An aspartate on a loop of the target, an acetyltransferase from Escherichia coli, is the landmark of this binding site, placing a negative charge beside strands that carry hydrophobic side chains. The binder is a nanobody. All structures and binding effects described here are computed, and however reasonable they look, none has been measured.

Target sequence: MCIKKKLKLIKRYGLYGGLRLLKDIFLTKFLFCSNVRIIRFPCYIRKDGSVSFGKGFTSGVGLRVDAFMDAVVSIGENVQINDYVHIAAINNVIIGRDTLIASKVFISDHNHGIFSKADIHSSPTIIPSSRPLESAPVYIGERVWIGENVTILPGACIG

Starting nanobody: EVQLQESGGGLVQAGGSLRLSCAASGSISGYDRLGWYRQAPGKQREVVAVINNLGIAGYVDSVKGRFTISRDNAKNTVYLQMNSLKPEDTAVYYCNVRLPYYPDDREWGKGTLVTVSS

A model of the two together, with the target as the first chain:
């Protein structure tokens, strides 16, 4: 890389921005084994279940993935997620390849529903607001573009 | 209330293939998640693959590209095609169904042993 190209990159990113990019590339390769392209830090992944990222996955800063119980979060190849996206799963969330997700999108496959089956004949022993979550799988198809600030609720199928 | 019976396990050499079947005693159309799990000796049971009522499947990283889950609602049967098997795939494999809206309401099969020799 010639000196003029180095100066252009420093101007575009700034010295701190360039160092941050290098840090994110290093941390991505060190922490993730799935051929992820880049995850911009900080990111917050909490899992009891499974979270998989397809080859070429890219995220902005502030990615939060919660995959509790035996949830499966499966993200396809070349998916791009922008800043501050939150995926909250207790069932499954599947995102098809080449999909683009803009900033501040919230994806949930569950809720603490006041619409839960509270009738006696179908209920387990759990009635009050501490009751188990209601869930339905979420699927976002291939090559989908999801705009900024969208909320995707349980059972959504976008495609 | 549905009963599940796995079959198709056995001993196979590394690089080989097996097809697991899980036959349900009744309709599986009311379940929005069907899945395969496995438990290796001394380890916790872990999810392997899931399939929803639209036939859309999800996989964990360790099996992606090698395993395929499918369902046949007419036969009330779930399948796991396992290709390019590795010794680390050795486990008891369980099928499972989950009721919609209540993730703790699950039905488990009895399991089928898969042993992959090197």
């Amino acid at each position: 890389m010639c000196i003029k190209k180095k100066l252009k990159l420093i101007k575009r990113y700034g010295l701190y921005g360039g160092l941050r990019l290098l840090k994110d590339i290093f941390l991505t390769k060190f922490l993730f084994c799935s051929n992820v392209r880049i995850i911009r830090f900080p990111c917050y992944i909490r899992k009891d279940g499974s979270v998989s990222f397809g080859k070429g996955f890219t995220s902005g800063v502030g990615l939060r993935v919660d995959a509790f119980m035996d949830a499966v979060v499966s993200i396809g190849e070349n998916v791009q997620i922008n800043d501050y996206v939150h995926i909250a799963a207790i069932n499954n969330v599947i995102i098809g390849r080449d999909t683009l997700i803009a900033s501040k999108v919230f994806i949930s496959d569950h809720n603490h529903g006041i619409f839960s089956k509270a009738d006696i004949h179908s209920s387990p022993t759990i009635i009050p607001s501490s009751r188990p979550l209601e869930s339905a799988p979420v699927y976002i198809g291939e090559r989908v573009w999801i705009g900024e600030n969208v909320t995707i609720l349980p059972g959504a199928c976008i495609g | 209330e549905v009963q599940l019976q796995e079959s198709g396990g056995g001993l196979v050499q590394a690089g080989g293939s097996l097809r697991l079947s899980c036959a349900a005693s009744g309709s599986i159309s009311g379940y929005d998640r069907l899945g395969w799990y496995r438990q290796a000796p001394g380890k916790q049971r872990e999810v392997v693959a899931v399939i929803n009522n639209l036939g859309i499947a999800g996989y964990v990283d360790s099996v992606k590209g090698r395993f395929t889950i499918s369902r046949d609602n007419a036969k009330n049967t779930v399948y796991l095609q396992m290709n390019s098997l590795k010794p680390e795939d050795t486990a008891v494999y369980y099928c499972n169904v989950r009721l919609p809206y209540y993730p703790d309401d699950r039905e488990w099969g009895k399991g089928t042993l898969v042993t992959v020799s090197s």

Numbering runs sequentially along each chain, without an antibody scheme. That aspartate, target Asp70, starts out forming salt bridges with binder Arg33, Arg98 and Arg106. CDR2 and the nearby framework cover target Val72, Ile94 and Tyr139, while CDR3 lies along target Leu133 to Ser135. Each mutant is built on the running best and compared with it.

## Mutant 1: positions 59 and 101

Tyr59 to Thr in CDR2, together with Tyr101 to Glu in CDR3, gives a predicted loss. Originally, the Tyr59 backbone hydrogen-bonds to target Ser52, while Tyr101 rests against target Glu134 and pairs backbones with Ser135. The mutant cannot be placed reliably. A glutamate beside Glu134 could be repelled, but the two replacements are not tested separately.

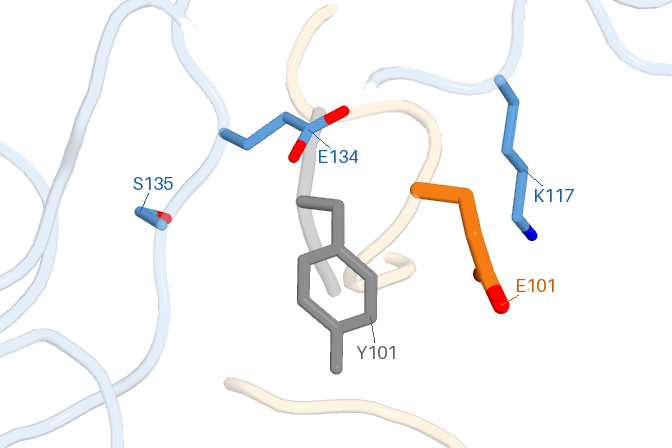
Tyr101 to Glu, overlaid on the earlier pose, with the old side chain gray, the new one orange and target Lys117, Glu134 and Ser135 blue. Dashes in these pictures mark polar contacts in a single prediction; the description keeps to bonds found in a majority of the models.

## Mutant 2: position 52

With Asn52 to Tyr in CDR2, predicted affinity is lower. The asparagine sits against target Pro137, and the tyrosine version yields no dependable complex. A phenol ring may need more room than this spot offers.

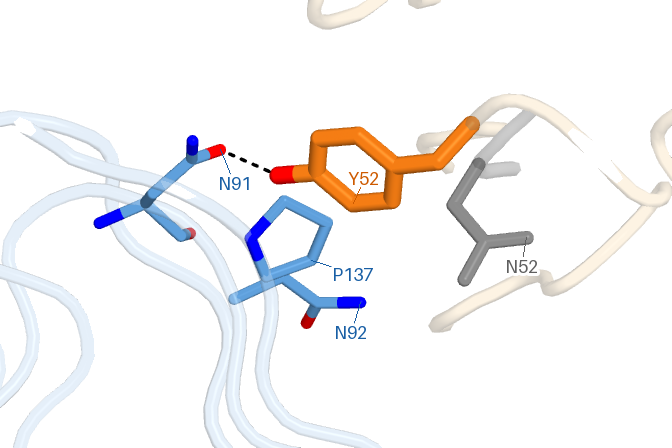
Asn52 to Tyr beside target Asn91, Asn92 and Pro137.

## Mutant 3: positions 33 and 100

Arg33 to Trp in CDR1 and Pro100 to Tyr in CDR3 are together predicted to impair binding severely. Besides its salt bridge, Arg33 hydrogen-bonds to the backbone of target Asp70 and Asn91, whereas Pro100 only grazes target Ser135. The new binding geometry is uncertain. Tryptophan lacks arginine's charge and spread of hydrogen-bond donors, making it the likelier cause, though Tyr100 may contribute.

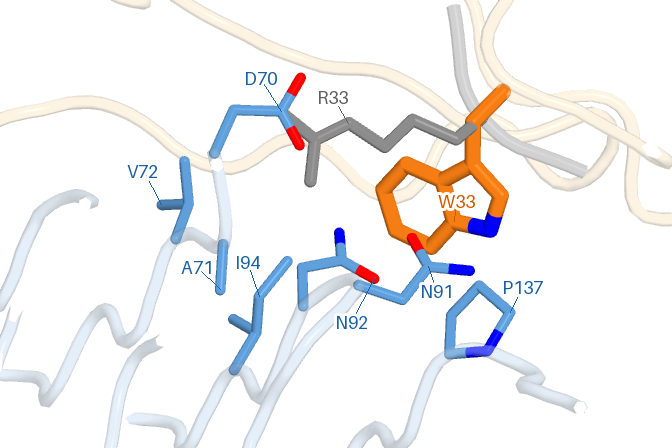
Arg33 to Trp, overlaid on the earlier pose, near target Asp70, Val72 and Asn91.

## Mutant 4: positions 102 and 103

The CDR3 pair Tyr102 to Glu and Pro103 to Ile underperforms in silico. Tyr102 lightly brushes target Lys117, Pro132 and Leu133, and Pro103 nestles against target Met69, Ile90 and Leu133. No trustworthy pose emerges for the mutant. Removing proline's backbone constraint while adding a charge may unsettle the loop.

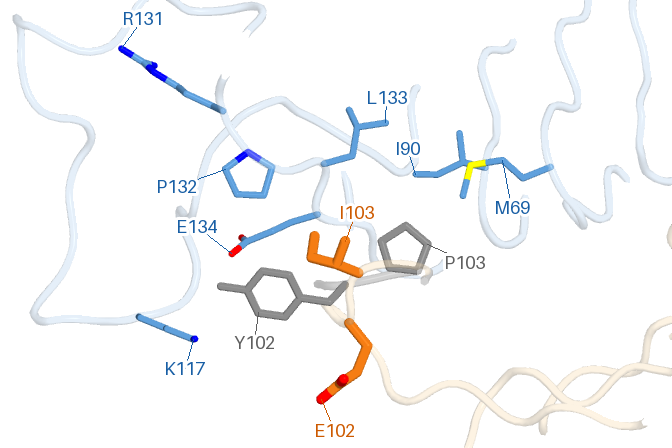
Tyr102 to Glu and Pro103 to Ile with target Met69, Ile90, Lys117 and Leu133.

## Mutant 5: position 58

Gly58 to Ala in CDR2 brings a large predicted gain. Glycine hardly reaches target Val72, Ser74 and Ile94, but alanine presses its methyl group against Ile94. It probably fills a small hydrophobic gap and may also stiffen the backbone. The gain comes even though binder Tyr59 loses its hydrogen bond to target Ser52, and binder Lys64 loses those to target Ser74 and Ile75. This becomes the running best.

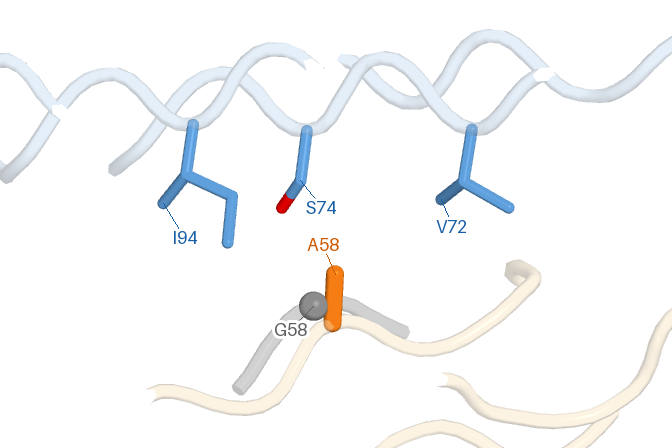
Gly58 to Ala facing target Val72, Ser74 and Ile94.

## Mutant 6: positions 56 and 105

Predicted affinity is higher with Ile56 to Met in CDR2 and Asp105 to Gly in CDR3. Isoleucine touches target Ile94 and Tyr139, while methionine keeps only Tyr139, and neither residue at 105 has a lasting target contact. Flexible methionine may suit the aromatic ring, or glycine may relax CDR3, but the contacts do not settle which matters. Both replacements carry forward.

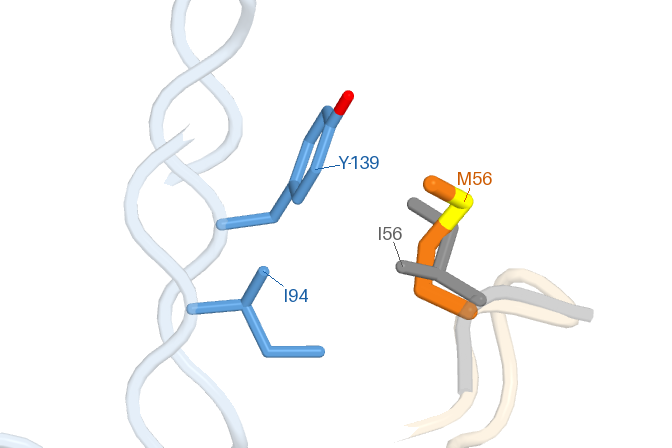
Ile56 to Met beside target Ile94 and Tyr139.

## Mutant 7: positions 33 and 52

Arg33 to Gly in CDR1 plus Asn52 to Asp in CDR2 makes the nanobody far less likely to bind, by the model. Glycine removes the side chain that engages target Asp70 and Asn91, and aspartate puts a charge where asparagine meets target Pro137. The complex cannot be modelled with confidence. Both replacements make the binder more negative, which plausibly suits the Asp70 region poorly.

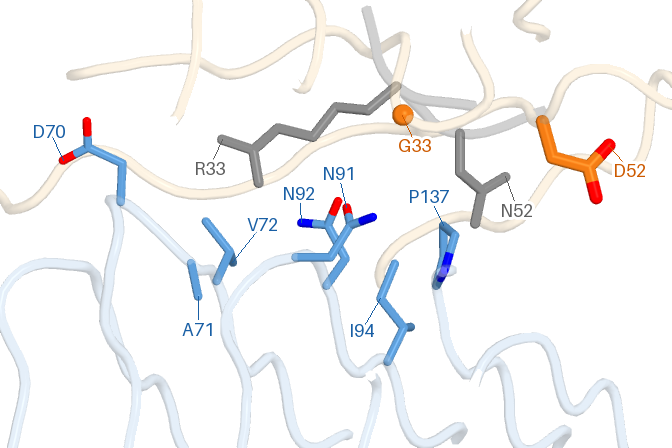
Arg33 to Gly and Asn52 to Asp near target Asp70, Asn91 and Pro137.

## Mutant 8: positions 102 and 103

Tyr102 to Arg with Pro103 to Tyr leaves predicted affinity about the same. In the running best, CDR3 now has Tyr102 against target Ile114 and Pro103 without a steady partner. In the mutant, Arg102 only skims target Leu133, while Tyr103 covers target Met69, Ile90 and Leu133 and pairs backbones with Leu133. Contact gained at one position may offset contact lost at the other. Neither replacement is kept.

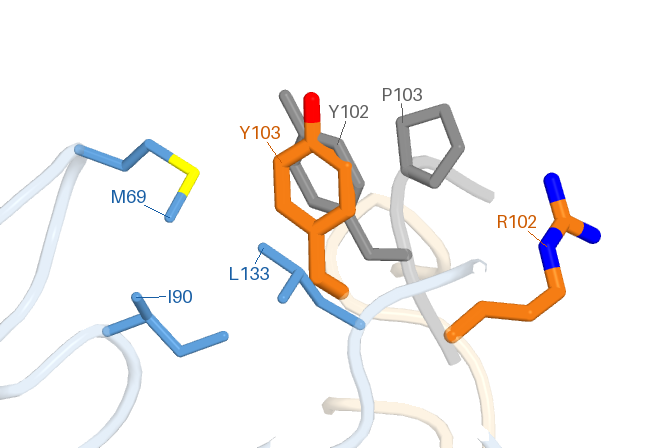
Tyr102 to Arg and Pro103 to Tyr near target Met69, Ile90 and Leu133, with the old binder overlaid on the new pose.

## Mutant 9: position 52

Asn52 to Phe in CDR2 produces a large predicted loss. The ring keeps the contact with target Pro137 and reaches Asn92 and Ile94, and CDR3 picks up backbone hydrogen bonds, but binder Leu54 leaves target Cys157. Extra contacts need not mean a better fit: as with tyrosine here, the bulk may push CDR2 out of place.

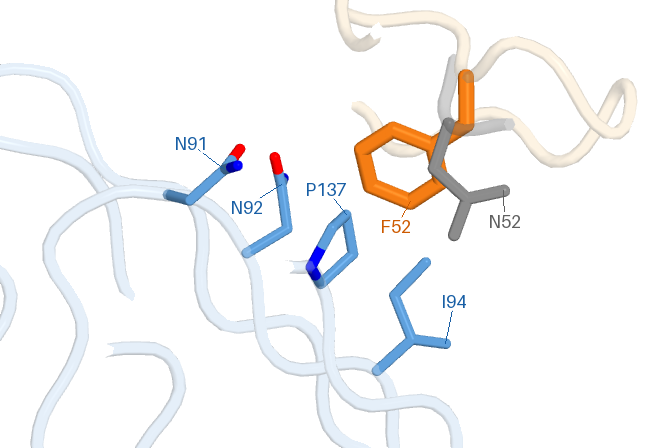
Asn52 to Phe among target Asn91, Asn92, Ile94 and Pro137.

## Mutant 10: position 33

Arg33 to Pro in CDR1 is predicted to impair binding greatly. Proline cannot reproduce the salt bridge to target Asp70 or the hydrogen bonds to the Asp70 and Asn91 backbone, and no convincing pose results. It could also distort the loop, but the similar results with mutants carrying tryptophan or glycine here point to the missing arginine.

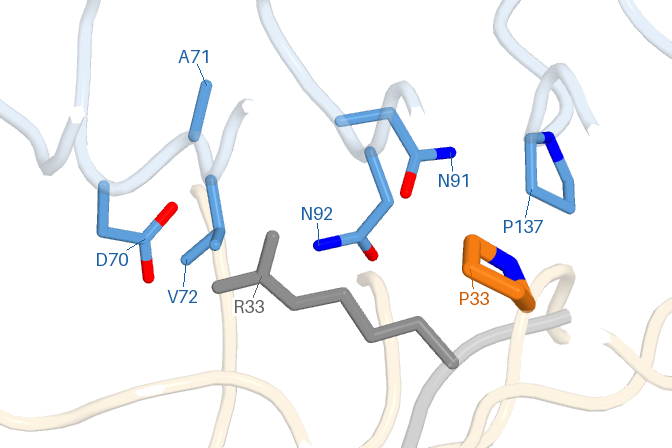
Arg33 to Pro near target Asp70, Val72 and Asn91.

## Mutant 11: position 53

Asn53 to Gly in CDR2 outperforms the running best in silico. Asparagine makes only glancing contact with target Pro137, and glycine has no steady partner, so the benefit is probably indirect, perhaps through an easier loop turn. Binder Val60 now meets target Ser50, and binder Tyr101 regains its backbone pairing with target Ser135 and touches Ala136. Meanwhile, binder Asp32 loses a hydrogen bond to target Asn91, and Arg33 packs less closely on Asp70 while keeping the salt bridge. Gly53 is retained.

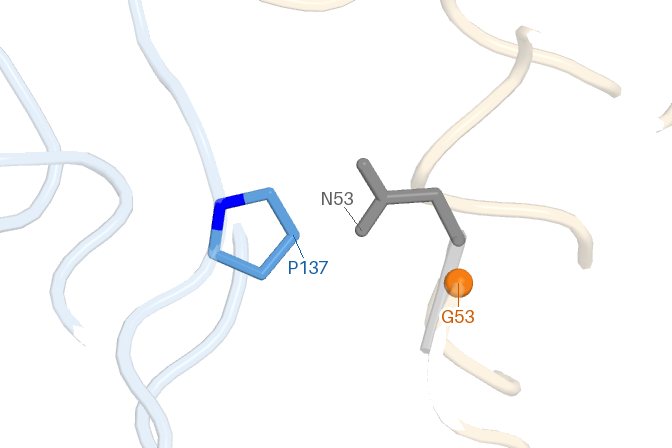
Asn53 to Gly beside target Pro137.

## Mutant 12: position 55

After Gly55 to Asp in CDR2, predicted affinity is lower. Neither residue holds a target contact, so there is no direct explanation, although the turn may favor glycine's flexibility. Farther away, contacts around target Asp70 and Asn91 rearrange, and binder Tyr101 loses its hydrogen bonds to target Ser135 and Pro154.

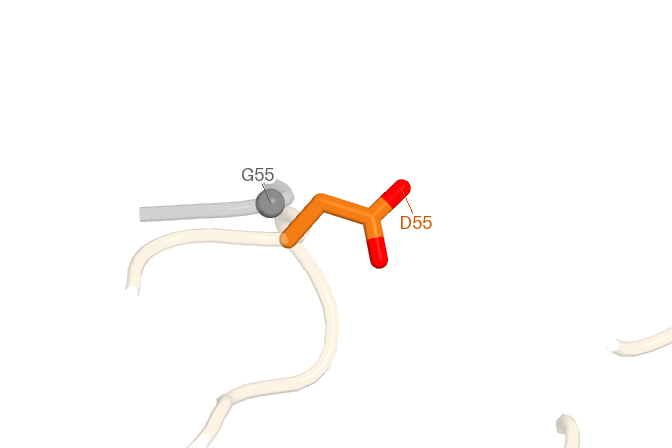
Gly55 to Asp, with no target residue near enough to show.

## Mutant 13: position 102

Tyr102 to Leu in CDR3 results in a predicted loss. The tyrosine now lies against target Lys117, a contact the shorter leucine does not maintain. Binder Tyr101 also loses its hydrogen bond to target Pro154, though binder Arg98 gains one to target Ser135. An aromatic face probably suits the long, charged lysine better than leucine does.

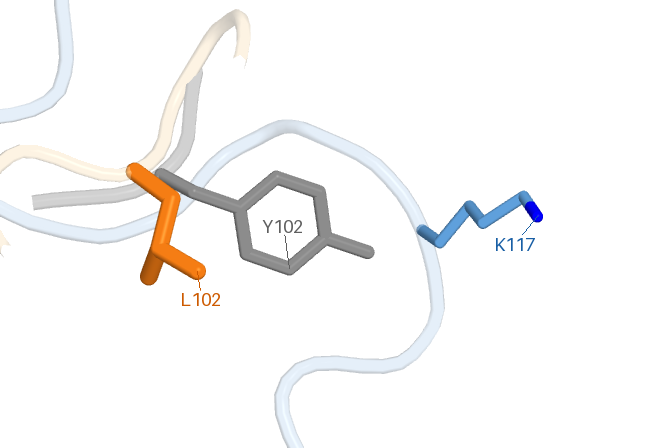
Tyr102 to Leu next to target Lys117.

## Mutant 14: position 101

Tyr101 to Arg in CDR3 performs about level with the running best in silico. Tyrosine touches target Ser116, Glu134 and Ala136 and hydrogen-bonds to the backbone of Ser135 and Pro154. Arginine trades these for a salt bridge with Glu134, apparently an even exchange. The running best keeps Tyr101.

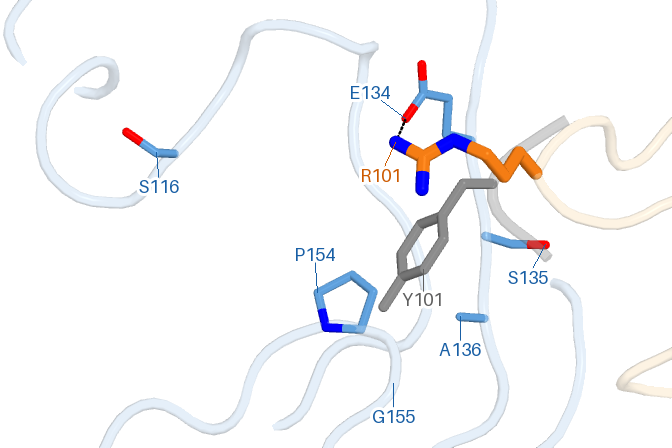
Tyr101 to Arg among target Ser116, Glu134, Ser135, Ala136 and Pro154.

## Mutant 15: position 103

Pro103 to Ile, this time alone, leaves the nanobody less likely to bind, by the model. Proline here rests on target Pro132 and Leu133, while isoleucine reaches Met69, Ile90 and Leu133. That looks a reasonable hydrophobic match, but binder Tyr101 loses its hold on target Ser135, Ala136 and Pro154. The branched side chain may shift CDR3 at its neighbor's expense.

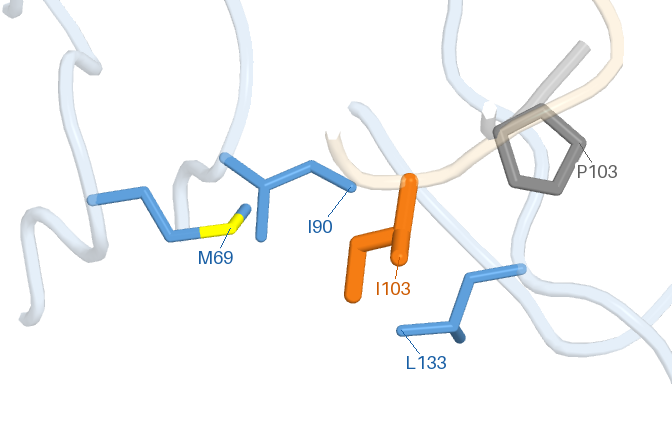
Pro103 to Ile near target Met69, Ile90 and Leu133, with the old binder overlaid on the new pose.

## What the target wants

The best design overall is mutant 11, which carries Asn53 to Gly, Ile56 to Met, Gly58 to Ala and Asp105 to Gly. Its interface is modelled confidently, and its predicted affinity is far higher than the starting nanobody's.

Final nanobody: EVQLQESGGGLVQAGGSLRLSCAASGSISGYDRLGWYRQAPGKQREVVAVINGLGMAAYVDSVKGRFTISRDNAKNTVYLQMNSLKPEDTAVYYCNVRLPYYPDGREWGKGTLVTVSS

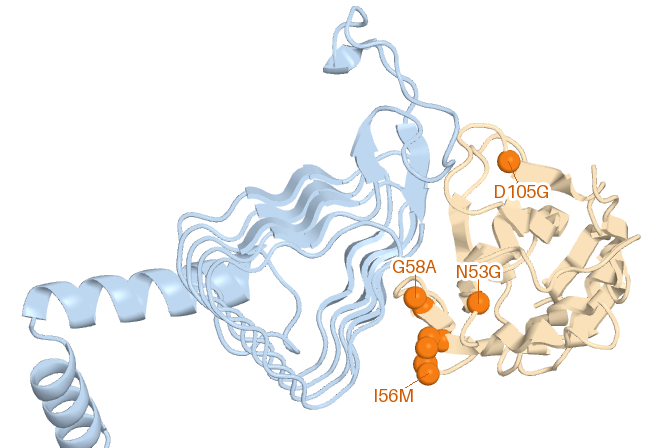
The final complex, with the target pale blue, the binder pale orange and the side chains that differ from the start as orange spheres.

The predictions favor positive charge and hydrogen-bond donors around target Asp70, supplied by binder Arg33, Arg98, Arg106 and framework Tyr37. Of these, only Arg33 is tested, and every mutant lacking it shows a large predicted loss.

In CDR2 they favor a close fit with modest side chains: alanine at 58 against target Ile94, a compact asparagine at 52 against target Pro137, and glycines at 53 and 55. Binder Met56 covers target Tyr139, though its effect cannot be separated from that of Gly105.

In CDR3 they support Tyr101, Tyr102 and Pro103 along target Lys117 and Pro132 to Ala136, with Arg101 or the Arg102 and Tyr103 pair as roughly equal alternatives. They argue against removing Arg33, and against an aromatic ring at 52, aspartate at 55, leucine at 102 or isoleucine at 103. Glutamate at 101 or 102 is also suspect, but appears only alongside another replacement.